Editing a helical minibinder against a PilZ domain-containing protein from Inhella

Target sequence: MGRSAGAPRPPPPAQNGACSRESHKSMESIALREQRAHDRRPLRTQVELLLPGRPPLPMRTTDISLSGIGLLASANPPMGLRVGLRLRLPNPLSPSGPPTVFELQAVVRHSVFSRSEGAYRIGMQFQQPSDKLLVAIGNYIAG

Starting binder, 67 residues: SLEEVLREAREEIERHLSGQAANYAVSAIEQEFRERGEGSFRSYEEMRREIMEAAREQIEAAKRAAQ

Predicted complex (target, then binder):
């Protein structure tokens, strides 16, 4: 039921040629929900990168979405490397409380050197994120 | 055994890389070959050859990225 309208210019897509879903509801409302599923918010905090047999490595984040997290790294990890992350995520619904700590798995999906930052910008995709993590990320992005 | 060859690969990597580049390369090799398992190879010699070649590829890739 949904994308019956058939023709309007899609809402502003992620420029991926588009999988915009146009529902029988307001097409703008549906596009906003899909855009929120891909929305990124800046996140400037420390996480720990976890590799078996190695001490936790503190790293800085750049941004977060429901699907993944951006990091800055001094060395270039291989594509497809799986890592653990220990993430401390602020909770805007309890701003005076401590951040919630999550341990999660992620995989390296892209890496590019940034001359302005003197570091690799690494995009990580979450692997099987828990429902609690997804709720916390959604709250962070909305808040 | 698989773990003995992985230790050799780690030592080779650590002769040529240091710091986090070495940690990434070692972890990538360990992840790949532990998932495949020792039984995926026809012989110890084949296993060792493939793992050590992969380790050298990781070393070269890390050196290219550092340039």
């Amino acid at each position: 039921m949904g994308r019956s309208a058939g023709a309007p210019r899609p809402p502003p897509p992620a420029q991926n040629g588009a999988c915009s879903r146009e529902s029988h509801k307001s097409m703008e409302s549906i596009a906003l929900r899909e855009q929120r599923a891909h929305d990124r918010r800046p996140l400037r905090t420390q996480v720990e990168l976890l590799l078996p047999g190695r001490p936790p490595l503190p790293m800085r984040t750049t941004d977060i979405s429901l699907s993944g997290i951006g990091l800055l790294a001094s060395a270039n990890p291989p594509m497809g490397l799986r890592v653990g992350l220990r993430l401390r995520l602020p909770n805007p619904l309890s701003p005076s409380g401590p951040p919630t700590v999550f341990e999660l798995q992620a995989v390296v999906r892209h890496s590019v050197f940034s001359r302005s930052e003197g570091a690799y910008r690494i995009g990580m995709q979450f692997q099987q994120p828990s429902d609690k993590l997804l709720v916390a990320i959604g709250n962070y992005i909305a808040g | 055994s698989l773990e003995e060859v992985l230790r050799e690969a780690r030592e080779e990597i650590e002769r040529h890389l240091s710091g986090q580049a070495a940690n990434y390369a070692v972890s990538a090799i360990e992840q790949e070959f532990r998932e495949r398992g020792e039984g995926s190879f026809r012989s110890y010699e084949e296993m060792r050859r493939e793992i050590m070649e992969a380790a050298r590829e990781q070393i070269e890739a890390a050196k290219r990225a550092a340039q």

The site on the target combined strand residues L49, L57, P58, M59, A73, L81, R82 and Y120 with loop residues L51, P52, R54 and S74 to P78. Much of it was hydrophobic, with the two arginines offering positive charge. All structures were computed, and whether an edit helped, hurt or left binding alone was also decided by calculation, without measurement.

The starting binder touched the site mainly through helix 2. Its Y24 lay against target L51, A75, N76, P77, P78 and L81, while Q20 met target L57 and S27 met target L51. Binder N23 hydrogen-bonded to target R54, and Q31 and E35 engaged target R82. From helix 3, Q58 reached target P78, and A65 reached target N76 and Y120. Each candidate was compared with the parent sequence, meaning the best design up to that point. All edits were to the binder.

E14R+E35I had a strongly negative predicted effect. E14, in helix 1, had no steady target contact, but E35, in helix 2, had formed a salt bridge with target R82, which isoleucine cannot do. Both edits also made the binder more positive near a site bearing arginines, a possible reason why no reliable bound structure emerged.

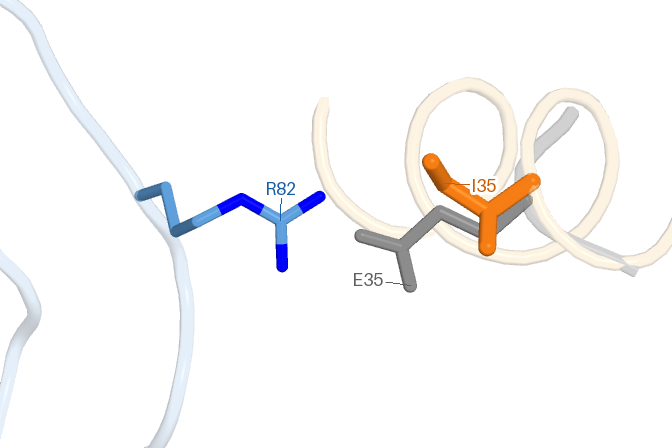
E35I near target R82, overlaid on the parent's pose, with the old side chain gray, the new one orange and target residues blue, as in all close-ups. Here and below, any dashes link polar atoms that lie close in one sampled model; only those that persist from model to model count as bonds in the text.

With Y24H+E35W, predicted binding was greatly reduced, and the binder could not be placed with confidence. Histidine offered a smaller, more polar ring to the hydrophobic patch that Y24 had covered, and tryptophan had no charge to pair with target R82. Either loss could have been responsible.

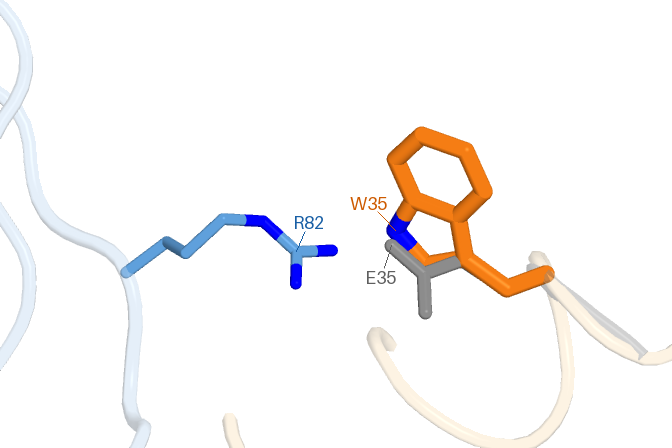
E35W near target R82, overlaid on the parent's pose.

N23H+A28P was expected to be a much weaker binder. N23 had rested against target R54 and hydrogen-bonded to it, whereas A28 had only grazed target P78 and L81. The new complex was too uncertain to interpret. Proline lacks the backbone NH that a helix needs and may have distorted helix 2, though the histidine could also have contributed.

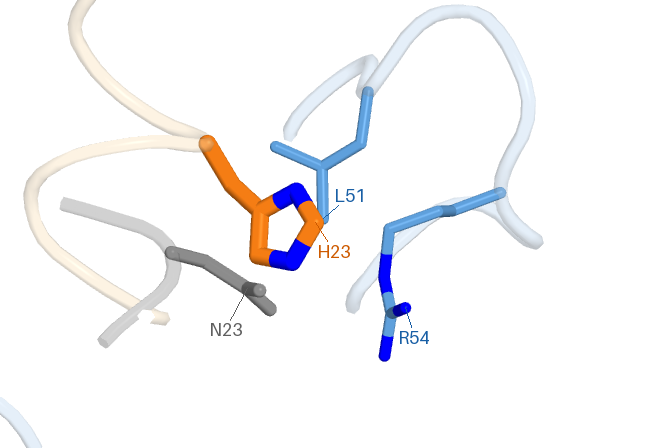
N23H beside target L51 and R54.

H16N+N23A was expected to enhance affinity, and it became the parent sequence. Position 16, in helix 1, made no steady target contact before or after. A23 still lay against target R54, without the hydrogen bond. Elsewhere, binder Q20 left target L57 and gained hydrogen bonds to target S74 and the backbone of A75, while Y24 lost touch with target L51 and P78. The smaller residue at 23 may have let the helix settle toward these polar partners, but the two edits were not tested separately.

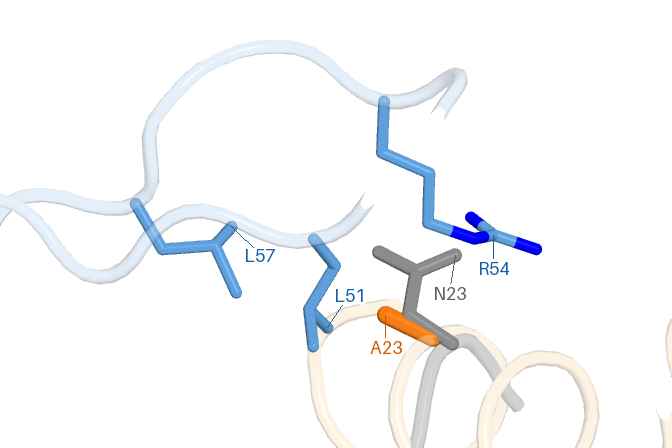
N23A among target L51, R54 and L57.

The modelled interaction got far weaker with Q20F+Y24V, which gave no trustworthy bound arrangement. Phenylalanine could not reproduce the side-chain hydrogen bonding of Q20 at the target's S74–A75 loop. Valine was probably too short to replace the Y24 ring against target A75, N76, P77 and L81, and its branched shape also suits helices poorly.

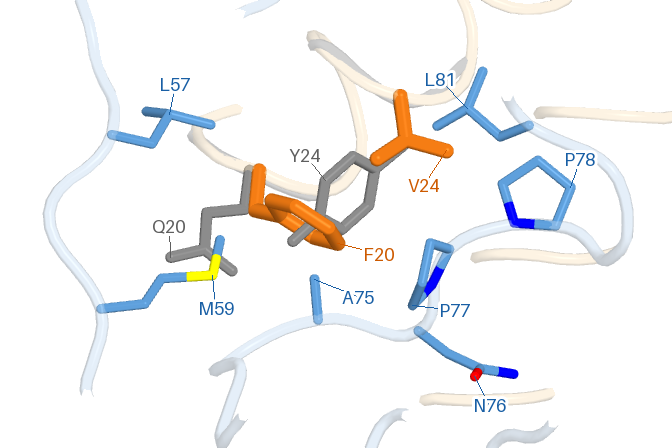
Q20F+Y24V overlaid on the parent's pose, with target L57, M59, A75 to P78 and L81.

For A21I+A65T, the predicted effect was strongly negative. A21, in helix 2, had just brushed target A75. A65, near the end of helix 3, had touched target N76 and made a backbone hydrogen bond to target Y120. The candidate's placement was uncertain, but larger, beta-branched side chains may have crowded these spots or strained the helices.

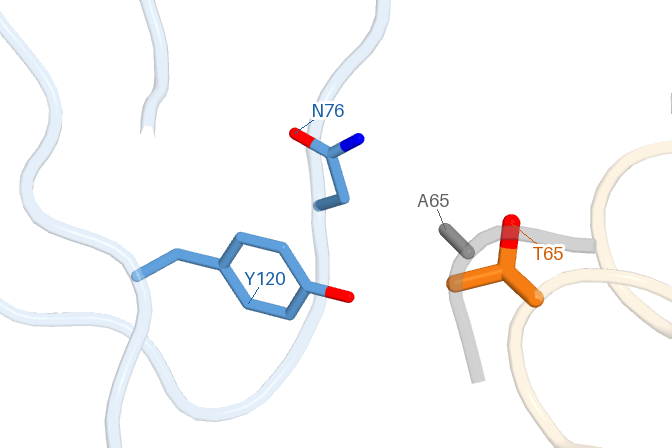
A65T next to target N76 and Y120.

A22Q+Y24R was expected to reduce affinity sharply and yielded no dependable complex. A22 had made only glancing contact with target R54. Arginine at 24 replaced an aromatic ring with a flexible, charged chain at the largely nonpolar surface around target A75, P77 and L81. That mismatch seemed the likelier cause.

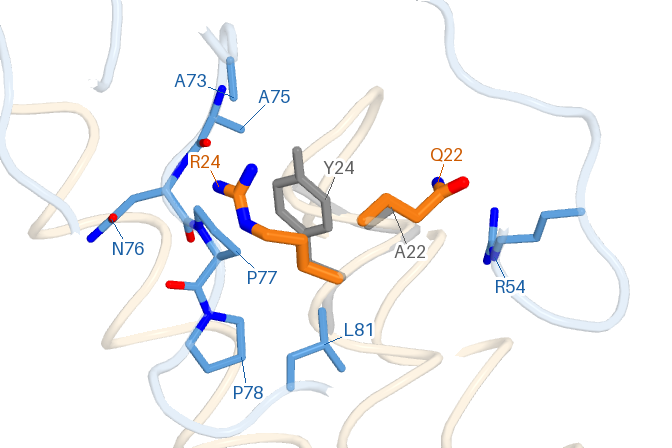
A22Q+Y24R overlaid on the parent's pose, with target R54, A73, A75 to P78 and L81.

Predicted binding was also much reduced by R10Q+A21P. In helix 1, R10 had grazed target R54, and Q10 grazed both target P52 and R54. P21 pressed more fully against target A75 than alanine had, while binder A65 lost its backbone hydrogen bond to target Y120. These modest shifts hardly explained so large a drop, although proline may have unsettled the start of helix 2.

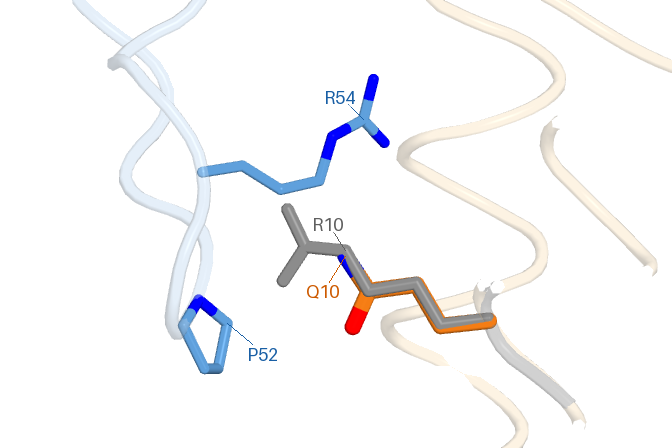
R10Q near target P52 and R54, with the parent overlaid on the candidate's pose.

Y24L+Q31L made the modelled interaction much weaker, leaving the binder without a well-defined position. Leucine kept position 24 hydrophobic but lacked the broad, flat ring that had met target A75, N76, P77 and L81. At 31, its side chain could not take over the hydrogen bond from glutamine to the backbone of target R82. The cost of each edit remained unresolved.

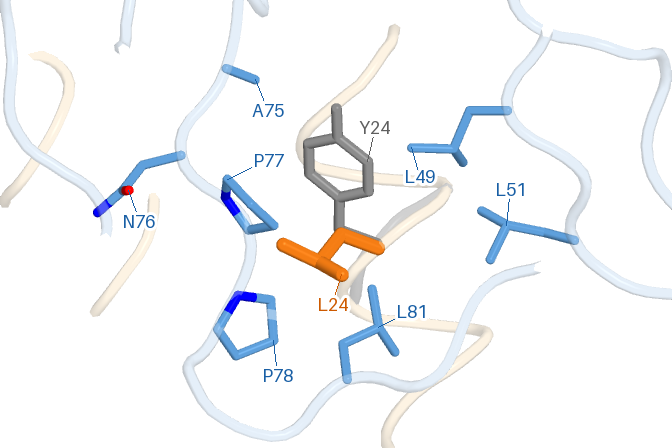
Y24L overlaid on the parent's pose, with target L49, L51, A75 to P78 and L81.

With Y24F+E32R, predicted binding was improved, and this candidate became the parent sequence. F24 kept target A75, P77 and L81, gave up N76, and reached target L49, M59 and A73. Removing the hydroxyl plausibly let the ring sit deeper among these nonpolar strand residues. Binder Q20 gained contact with target M59 and lost its hydrogen bond to the target A75 backbone. Position 32 had no steady target contact as either residue, so the contacts pointed to Y24F, although a contribution from E32R could not be excluded.

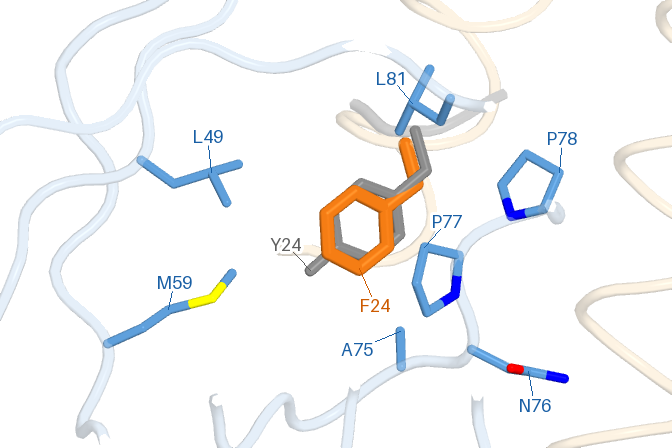
Y24F among target L49, M59, A75 to P78 and L81.

A23E+F24N had a large negative predicted effect. A23 had lain against target R54, and F24 had filled the hydrophobic pocket. Glutamate might in principle have paired with that arginine, but no credible complex formed to show it. Small, polar asparagine was probably a poor substitute for the ring against target L49, M59 and L81.

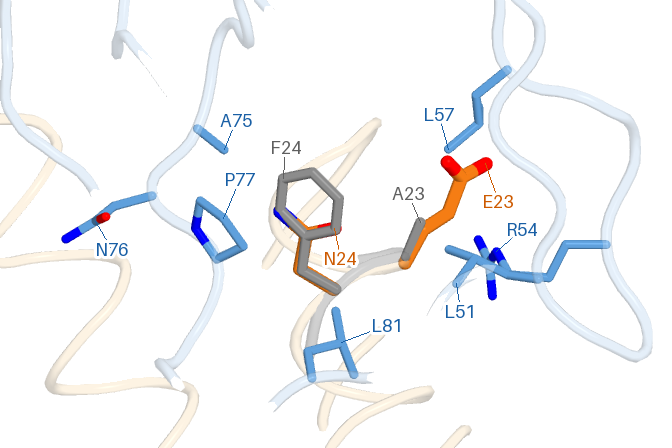
A23E+F24N overlaid on the parent's pose, with target L51, R54, L57, A75 to P77 and L81.

S27G+A65M was expected to be a weaker binder. S27 had packed against target L51, whereas G27 only skimmed target L81. M65 leaned on target Y120 in place of the backbone hydrogen bond made by A65. Binder Q20 gained contacts with target L57 and A73, and Q31 gained a hydrogen bond to the target G80 backbone. These apparently did not offset the losses, to which glycine may have added by loosening helix 2.

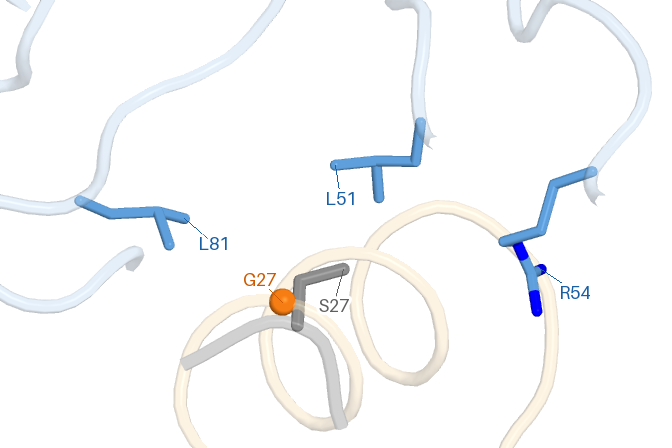
S27G near target L51, R54 and L81.

Q20K+A23P greatly reduced predicted binding. Q20 had rested on target M59 and S74 and hydrogen-bonded to S74, including its backbone, but K20 made only faint contact with target P58, S74 and A75. P23 touched target R54 as alanine had. Both the lost hydrogen bonds and a proline within helix 2 were plausible causes.

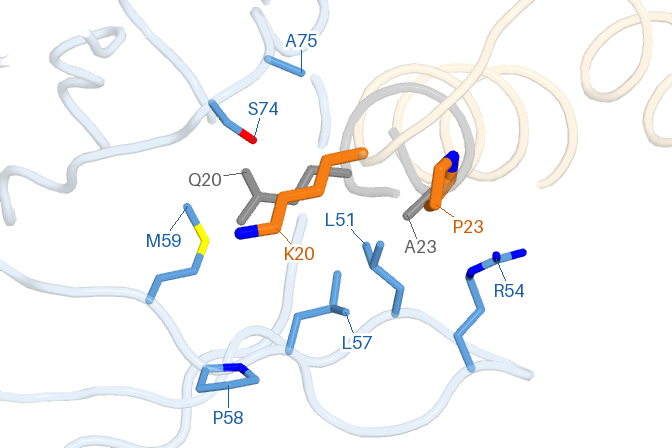
Q20K+A23P with target L51, R54, L57 to M59, S74 and A75.

The modelled interaction got weaker with Q31W+E35Y, and the binder shifted on the target. The hydrogen bond and salt bridge to target R82 both disappeared. W31 instead lay against target L50, V83, G84 and Q105, while Y35 found no steady partner. Binder V26 picked up target L51, and S27 picked up target L49 and the L50 backbone. However, binder Q20, A23 and F24 lost target M59, R54 and A75, respectively. The new packing seemed to come at the expense of the original fit.

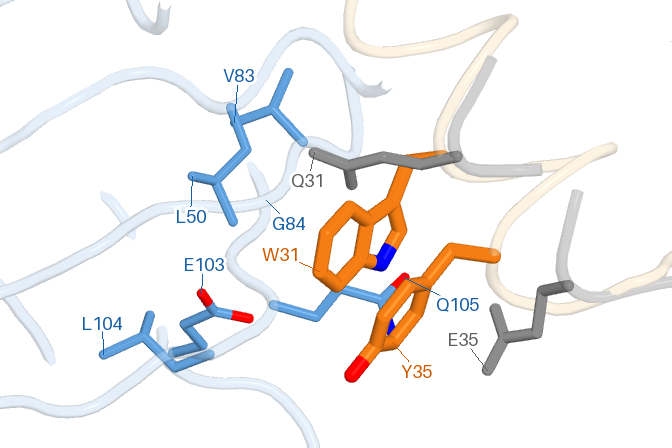
Q31W+E35Y with target L50, V83, G84 and E103 to Q105, the parent overlaid on the candidate's pose.

A21G+S27K was expected to reduce affinity substantially. G21 grazed target A75 just as alanine had, while K27 left target L51 for L81 and V83. Binder A23 moved from target R54 to L51, Q20 traded packing on target S74 for A73, and Q31 gained a hydrogen bond to the target G80 backbone. A long, charged side chain may have fitted this hydrophobic surface badly, and glycine may have made the helix less stable.

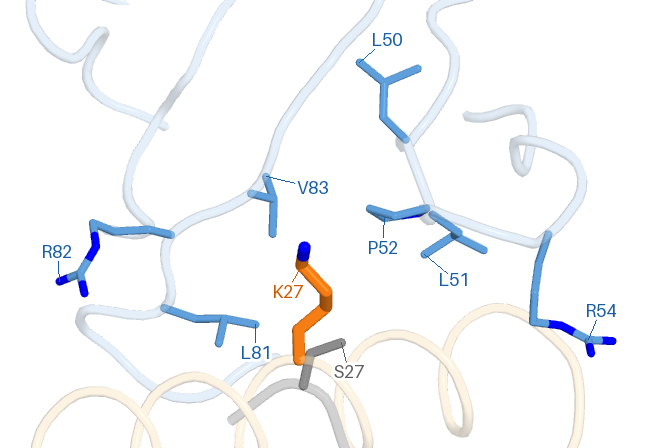
S27K among target L50 to P52, R54 and L81 to V83.

For F24Y+Q31R, the predicted effect was strongly negative, and no reliable complex was obtained. Tyrosine returned a hydroxyl to the ring that had reached target L49, M59 and A73. Arginine put a positive charge where Q31 had hydrogen-bonded to the backbone of target R82. Because earlier parents had tolerated tyrosine, repulsion from target R82 was a reasonable suspect, though it was not tested alone.

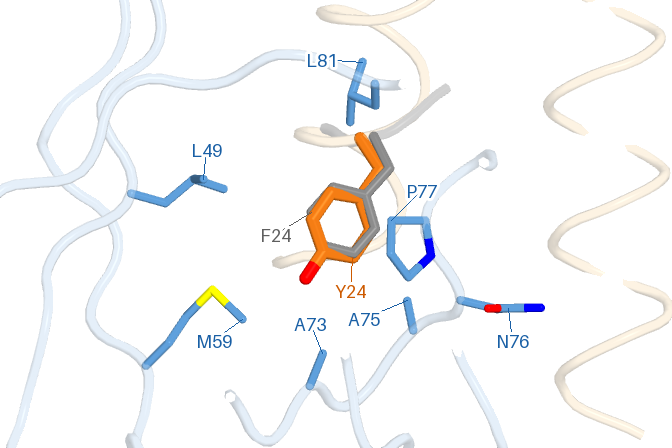
F24Y among target L49, M59, A73, A75 to P77 and L81.

The best design overall carried H16N+N23A+Y24F+E32R. It was expected to be a much stronger binder than the starting sequence, and its interface was predicted with confidence. In this model, binder E14 also formed a salt bridge with target R54.

Final binder: SLEEVLREAREEIERNLSGQAAAFAVSAIEQRFRERGEGSFRSYEEMRREIMEAAREQIEAAKRAAQ

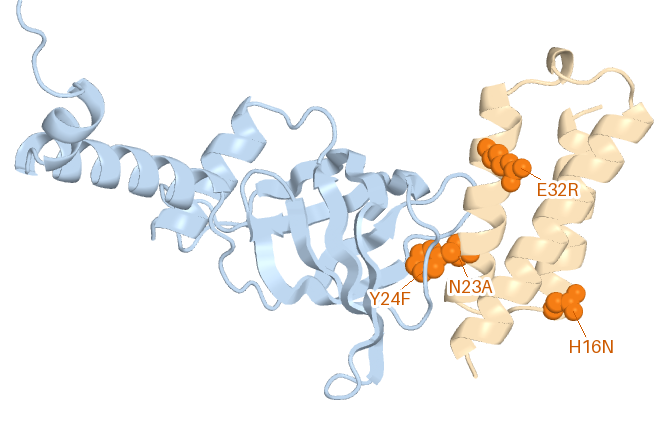
The final complex, with the target pale blue, the binder pale orange and side chains that differ from the start as orange spheres.

Since every candidate paired two edits, the preferences at single positions remained inferences. The predictions favored an interface carried by helix 2, with phenylalanine at 24 seated among target L49, M59, A73, A75, P77 and L81. Around it they favored small side chains, with A23 against target R54 and S27 against target L51. Neutral amides suited positions 20 and 31, where glutamines hydrogen-bonded to target S74 and the R82 backbone. Acidic side chains at 14 and 35 complemented target R54 and R82, and A65 tied helix 3 to target Y120 through its backbone.

The predictions disfavored candidates with a smaller or charged residue at 24, proline or glycine in helix 2, or positive charge at 14, 20, 27 or 31. They also argued against trading the polar partners of target R82 for hydrophobic bulk, even where that created new contacts.